Side-chain recognition between a minibinder and an eL8/eL30/eS12/Gadd45 domain protein

The target was a ribosomal protein eL8/eL30/eS12/Gadd45 domain-containing protein from a Bacillota bacterium, represented by this sequence: MTKVFSLLGFAQRAGKLVSGEDGVQGALRKKNAYCLIIAEDSSENTLKKFMFLAEKYRVPVYIYGTKVQLGQAIGKSRRALVLIQDPGFAQAIQKILADDNVSSRRIIRSDANEEN

The starting design was a 68-residue minibinder: DVLRAFAEPGRRGSELDPEVFDFLVNYFARYMRENGDPRAERYVEEKERYGDRSNRRFARAIRELLAQ

Folding the sequences together gives this model.
Amino acid sequence: MTKVFSLLGFAQRAGKLVSGEDGVQGALRKKNAYCLIIAEDSSENTLKKFMFLAEKYRVPVYIYGTKVQLGQAIGKSRRALVLIQDPGFAQAIQKILADDNVSSRRIIRSDANEEN
Amino acid sequence: DVLRAFAEPGRRGSELDPEVFDFLVNYFARYMRENGDPRAERYVEEKERYGDRSNRRFARAIRELLAQ
Repeated sequence: MTKVFSLLGFAQRAGKLVSGEDGVQGALRKKNAYCLIIAEDSSENTLKKFMFLAEKYRVPVYIYGTKVQLGQAIGKSRRALVLIQDPGFAQAIQKILADDNVSSRRIIRSDANEEN
Repeated sequence: DVLRAFAEPGRRGSELDPEVFDFLVNYFARYMRENGDPRAERYVEEKERYGDRSNRRFARAIRELLAQ
């Protein structure tokens, strides 16, 4: 289990994580929405919808893990979406993902405002 | 609940990655400083006194950080 999946498990048990489409959609507009992870095997419609919503609410987005892996990390079935609701957990996860040069796609607020 | 999340940090028999461990120690210590929750102090004492090696190591790391 990677460091990211381990942190997701702790965040879930601490009550600092919401998952699933309906839960994440409702939570993205809240002030405690800090980091969205979208599974790499999410449908195109899910990916487009949640990248748009996350950009609207200025929540950083990362494409990381499969639906099976995300679900297993938090003790649930397959999950396309995981939203971190705590700045400490979010910062720790983001630091690990920034150090990882794997093909994870990252969308950070600064990237959204730059020429890319 | 934060207290529940940290009840058994090394329970599954594998040691936590050092970076994850350091994060959890700092997170819990910050929680204790910011919330003034007397149950958190008792929880750390119980882990140090009655916990296994992993729990004692975790509790001592928290106390050391708070002593700064």

The site lay mainly on two helical stretches of the target. One supplied Lys3, Leu7, Phe10, Arg13 and Ala14, and the other Gly88, Phe89 and Ala92, with Asp86 in an adjoining loop and Lys95 nearby. All structures and binding effects described here were computed, and none has been tested by experiment.

In the starting design, the binder's second helix laid Val20, Phe23, Leu24 and Tyr27 against this largely nonpolar surface. Tyr27 also made a hydrogen bond to target Asp86, and Glu19 formed a salt bridge with target Lys3. From the binder's first helix and neighboring loops, Asp1 and Ala5 met target Ala14, Leu16 met Phe10, and Asp17 met Lys3. Each variant was built from and compared with the current lead, initially this design. All changes were made in the binder.

Asp1Ser, at the amino terminus, was predicted to be harmless. Asp1 had made a backbone-to-backbone hydrogen bond with target Ala14, whereas serine only grazed Arg13, Ala14 and Gly15. That bond at the end of the chain apparently contributed little. The current lead was kept.

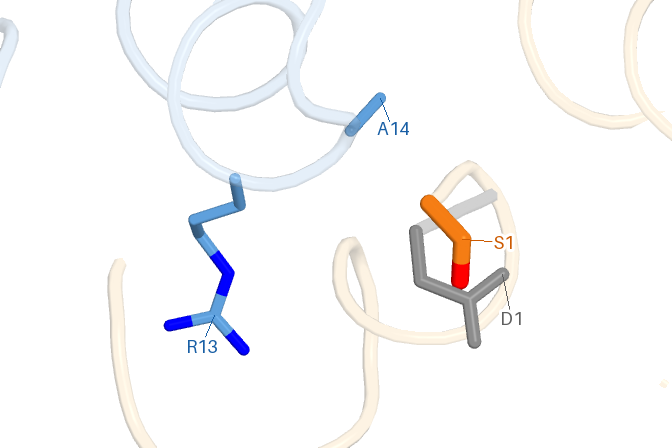
Asp1Ser beside target Arg13 and Ala14, with the old side chain in gray, the new one in orange and target residues in blue. Dashes in these pictures mark polar contacts in a single prediction; the text counts only contacts that most of the models share.

The Leu16Phe variant was predicted to bind more weakly and was set aside. From the loop between the first two helices, leucine had rested against target Phe10, but phenylalanine found no lasting contact. Although two aromatic rings can pair well, the flat, rigid ring probably could not fit where the branched leucine had.

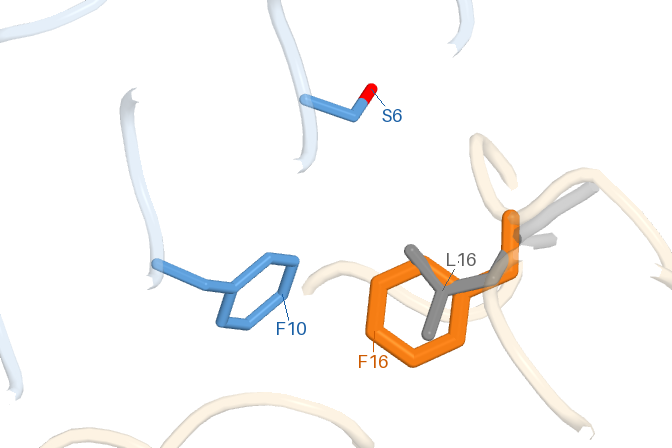
Leu16Phe with target Ser6 and Phe10.

Together, Asp1Ser, Ala5Ser and Phe23Leu were predicted to impair binding severely. The variant could not be placed reliably on the target and was dropped. Ala5 had lain against target Arg13 and Ala14, while Phe23 had spanned Leu7, Gly88, Phe89 and Ala92. Since Asp1Ser had been tolerated alone, suspicion fell on the new hydroxyl at position 5 and the smaller side chain at position 23, though their effects could not be separated.

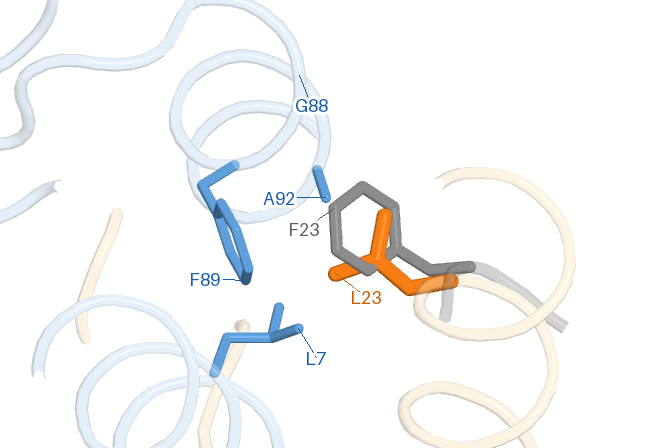
Phe23Leu laid onto the earlier design's pose, with target Leu7, Gly88, Phe89 and Ala92.

For Leu16Phe, Phe23Leu and Leu24Arg combined, the predicted effect was strongly negative. No dependable binding mode emerged, and the current lead stood. Both leucines had touched target Phe10, so this variant plausibly disturbed the packing around that ring from two positions, introducing a charge at one, while also shrinking Phe23. Only Leu16Phe had been examined alone.

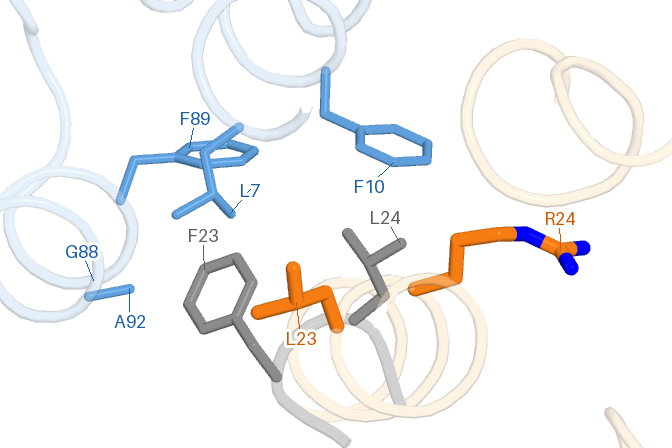
Phe23Leu and Leu24Arg with target Leu7, Phe10, Gly88, Phe89 and Ala92.

With Pro9Ala, in the first helix, the binder was predicted to bind much more tightly. Proline had made no persistent contact, whereas alanine settled against target Phe10, as did the neighboring binder residue Glu8. Proline lacks the amide hydrogen needed for regular helical bonding, so its replacement may have let the helix close more neatly over the ring. The predicted gain came even though binder Glu19 now lay near the like-charged target Asp99.

This variant became the current lead. In its model, Glu8 also formed a salt bridge with target Arg13, Leu24 reached Phe89 as well as Phe10, and the backbone of Asp1 bonded to Arg13 instead of Ala14.

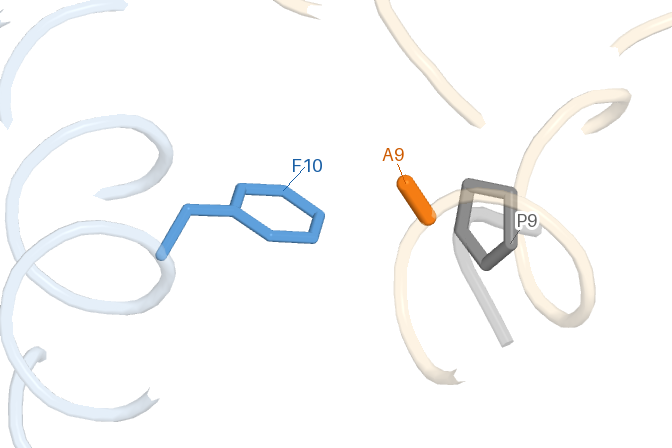
Pro9Ala beside target Phe10.

Asp1Ser, Glu15Ala and Ala40Phe together left predicted binding about the same and were not retained. Serine preserved the hydrogen bond to target Arg13, as was reasonable for a bond made through the backbone. Position 15, in a loop, and position 40, in the third helix, had no regular contact with the target before or after.

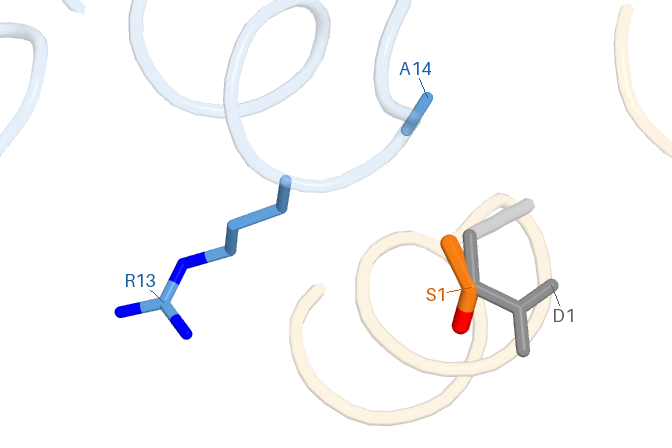
Asp1Ser with target Arg13 and Ala14.

The combination of Glu19Phe, Phe23Ile and Leu24Phe was predicted to be very harmful. It had no well-defined position on the target and was discarded. The changes removed the charge that paired with target Lys3, replaced the ring at position 23 with a shorter, beta-branched side chain, and added bulk where Leu24 had fitted against Phe10 and Phe89. Which mattered most was unresolved, but nonpolar character alone evidently did not suffice on this helix.

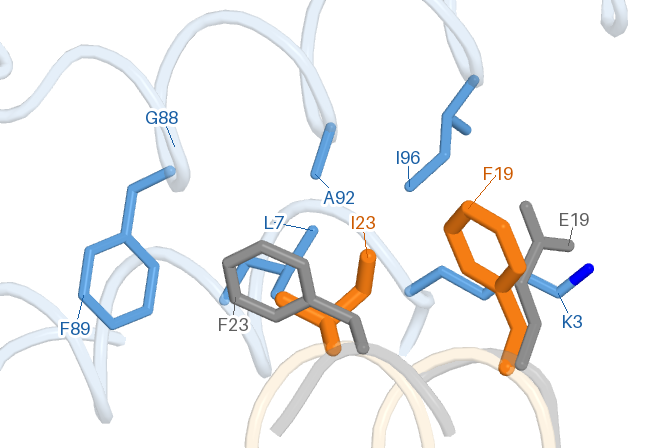
Phe23Ile and Glu19Phe with target Lys3, Leu7, Gly88, Phe89, Ala92 and Ile96.

Phe23Arg alone was predicted to weaken binding greatly, leaving the current lead in place. Of the surface the ring had covered, arginine touched only target Ala92, and its positive charge came close to Lys95. The damage spread along the second helix, as Glu19 no longer packed against target Lys3 and Tyr27 lost its hydrogen bond to Asp86. Glycine and alanine leave room on a helix surface for a broad side chain, and Phe23 probably anchored the binder by filling that room over Gly88 and Ala92. This reading also fitted the poor predictions for the variants containing leucine or isoleucine there.

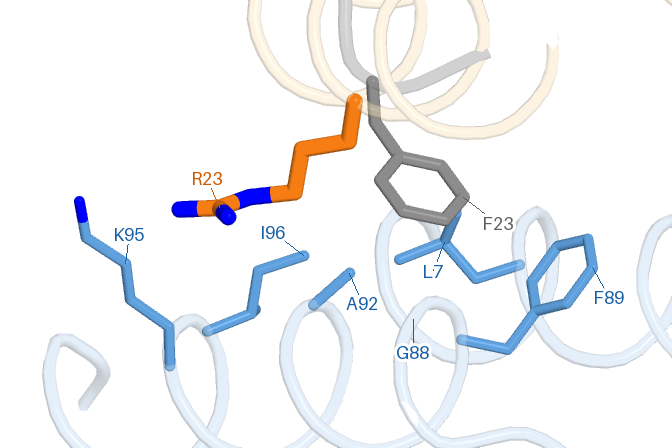
Phe23Arg with target Leu7, Gly88, Phe89, Ala92, Lys95 and Ile96.

A variant carrying Glu8Arg, Ser14Glu and Ile62Leu was predicted to bind more weakly and was not pursued. Arg8 still lay against target Phe10 and Arg13, but the salt bridge to Arg13 gave way to a meeting of positive charges. Binder Glu19 was no longer close to target Asp99, which did not rescue the variant. Positions 14 and 62 stayed off the interface, making repulsion at position 8 the likeliest explanation, although that change was not isolated.

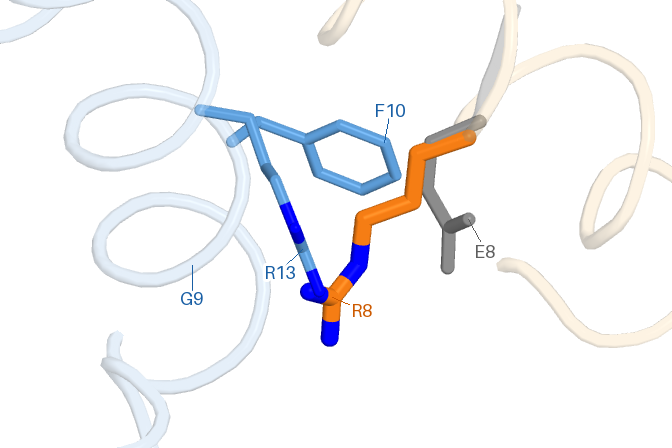
Glu8Arg with target Gly9, Phe10 and Arg13.

Ala5Leu was predicted to impair binding, and alanine was retained. The leucine kept contact with target Ala14 and reached Phe10 and Phe89 but left Arg13, while binder Val20 picked up a contact with Ser6. The new nonpolar contacts therefore brought no predicted benefit. The larger side chain may have pushed the first helix out of a close fit that a methyl group allowed.

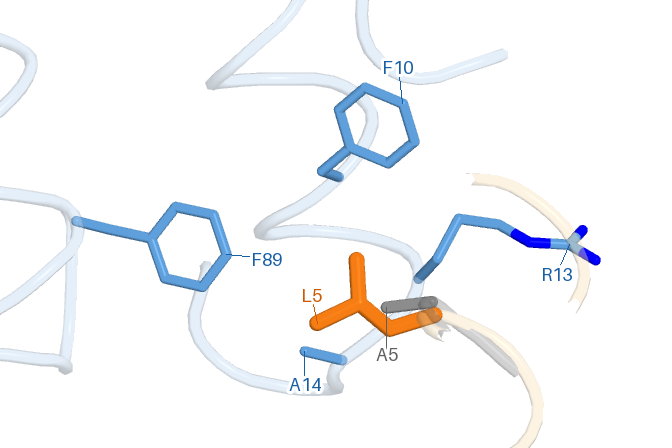
Ala5Leu with target Phe10, Arg13, Ala14 and Phe89.

The predicted effect of Asn35His, Asp52Ser and Asn55Glu was neutral. These positions, in the second helix, a later loop and the fourth helix respectively, did not engage the target with either set of side chains. The current lead was unchanged.

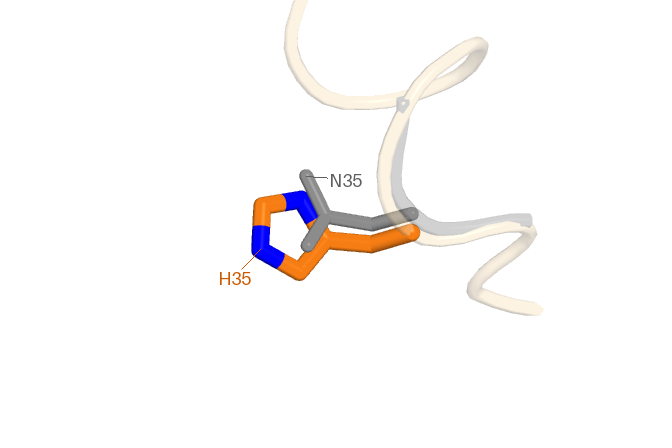
Asn35His, with no target residue close enough to be drawn.

Phe6Met, Arg12Gln and Glu64Arg were together predicted to improve binding, and this variant became the current lead. The contacts did not explain the gain. Position 6 in the first helix and position 64 in the fourth held no contact with the target, and Gln12 only brushed target Phe10, as arginine had. The salt bridge between binder Glu8 and target Arg13 even disappeared. An effect on the binder's own fold was possible, but no single change could be credited.

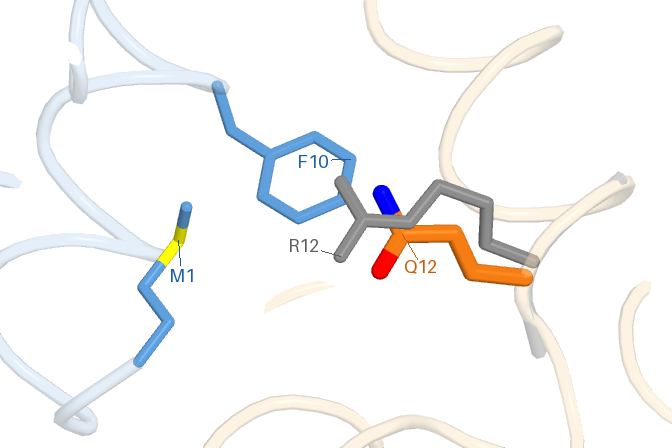
Arg12Gln with target Met1 and Phe10.

Phe21Arg was predicted to be harmless but offered no advantage, so it was not adopted. Despite lying between interface residues on the second helix, neither side chain engaged the target. The salt bridge from binder Glu8 to target Arg13 reappeared without a predicted gain, further suggesting that this pairing was dispensable.

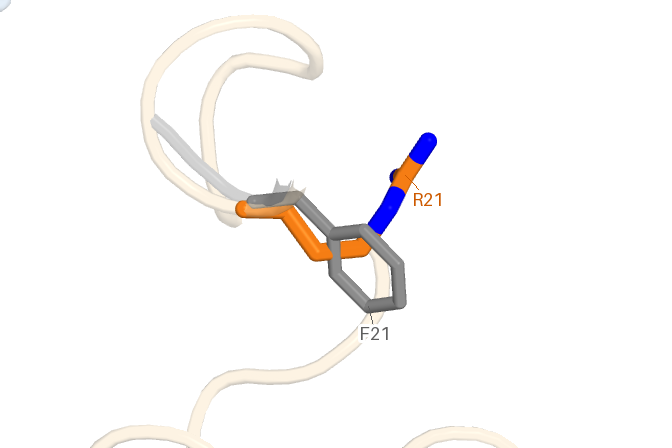
Phe21Arg, with no target residue near enough to be shown.

Tyr31Gln made no appreciable difference to predicted binding and was left out. Position 31 lay about a helical turn beyond binder Tyr27, and neither tyrosine nor glutamine held a contact with the target. The binding face of this helix apparently ended short of it.

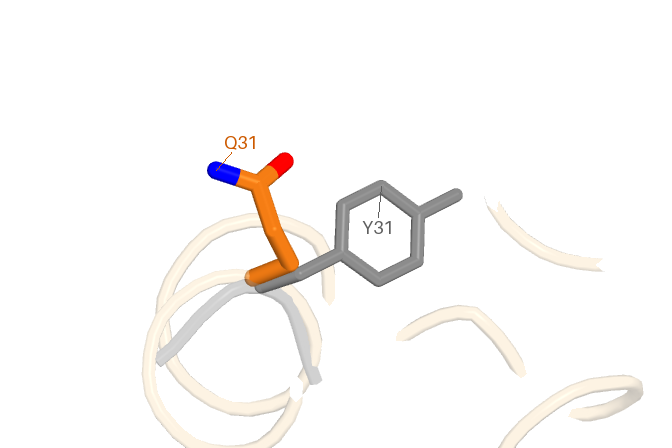
Tyr31Gln, with no target residue within drawing range.

With Ser14Leu, Arg30Ala and Ile62Leu, predicted binding stayed much the same, and the current lead remained. None of these positions engaged the target, although binder Gln12 came to rest more fully on target Phe10. The presence of Ile62Leu in this neutral variant made it a less likely cause of the earlier predicted loss with Glu8Arg.

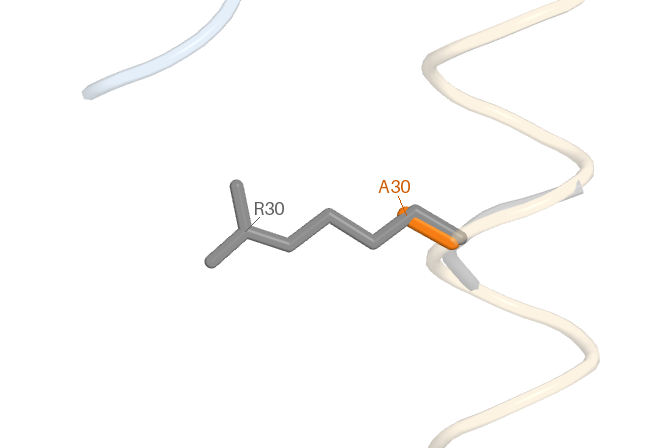
Arg30Ala, with no target residue close enough to appear.

Arg4Ala, in the first helix, was predicted to be neither helpful nor harmful and was not carried forward. Both side chains made only glancing contact with target Arg13. Removing a positive charge near an arginine might have seemed useful, but the two were probably too loosely associated for it to matter.

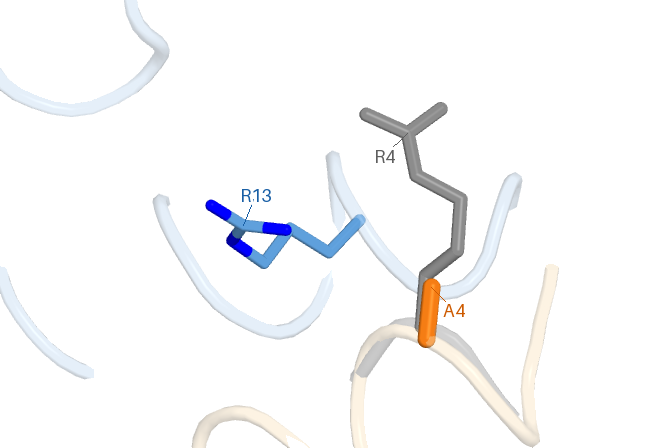
Arg4Ala beside target Arg13.

Ala5Val, Glu19Leu and Leu24His in combination were predicted to impair binding greatly. The model gave no trustworthy placement, and the variant was discarded. Valine added branching where alanine had fitted against target Arg13 and Ala14, leucine could not form the salt bridge to Lys3, and histidine put a polar ring against Phe10 and Phe89. Any or all of these could have been responsible.

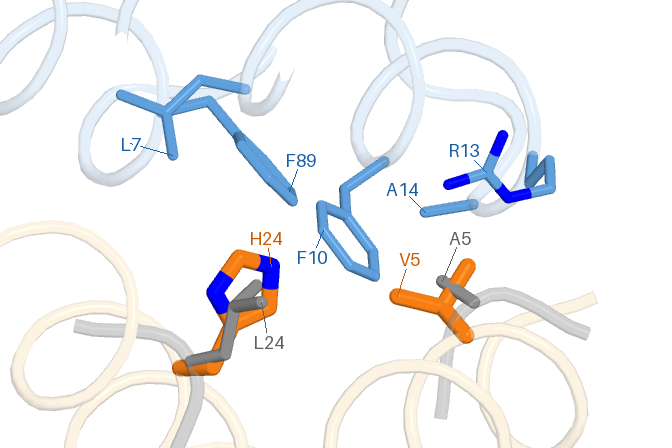
Ala5Val and Leu24His with target Leu7, Phe10, Arg13, Ala14 and Phe89.

The best design overall carried Phe6Met, Pro9Ala, Arg12Gln and Glu64Arg. It was predicted to bind much more tightly than the starting design, with a confidently modeled interface. Its sequence was: DVLRAMAEAGRQGSELDPEVFDFLVNYFARYMRENGDPRAERYVEEKERYGDRSNRRFARAIRRLLAQ

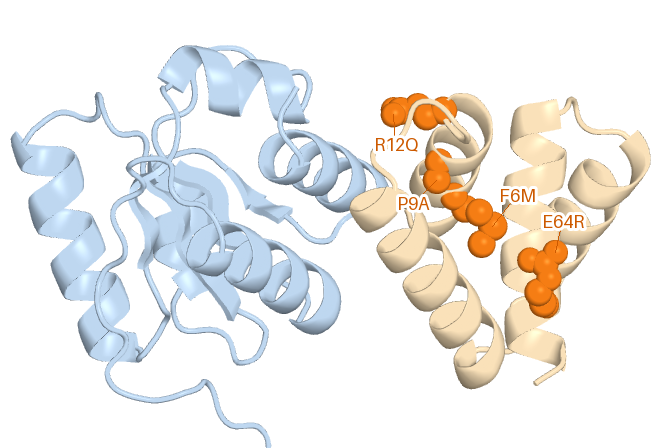
The whole final complex, with the target in pale blue, the binder in pale orange and the side chains that differ from the start as orange spheres.

Taken together, the predictions favored phenylalanine at binder position 23, covering target Leu7, Gly88, Phe89 and Ala92, and disfavored a positive charge there. Around target Phe10 they favored alanine rather than proline at position 9 and leucine rather than phenylalanine at position 16. Position 5 was best left as a small alanine against target Arg13 and Ala14. Leu24 against target Phe10 and Phe89, and Glu19 paired with target Lys3, also appeared worth keeping, although they were only replaced alongside other changes. Asp17, Val20 and Tyr27 completed the interface but were never varied.

The predictions argued against arginine at position 8, facing target Arg13, without requiring a salt bridge there, and they allowed latitude at positions 1, 4, 21 and 31. Met6, Gln12 and Arg64 were favored only as a group. Above all, they favored a close fit of well-sized nonpolar side chains, with no extra bulk at positions 5 and 16 and no charge intruding on the nonpolar patch.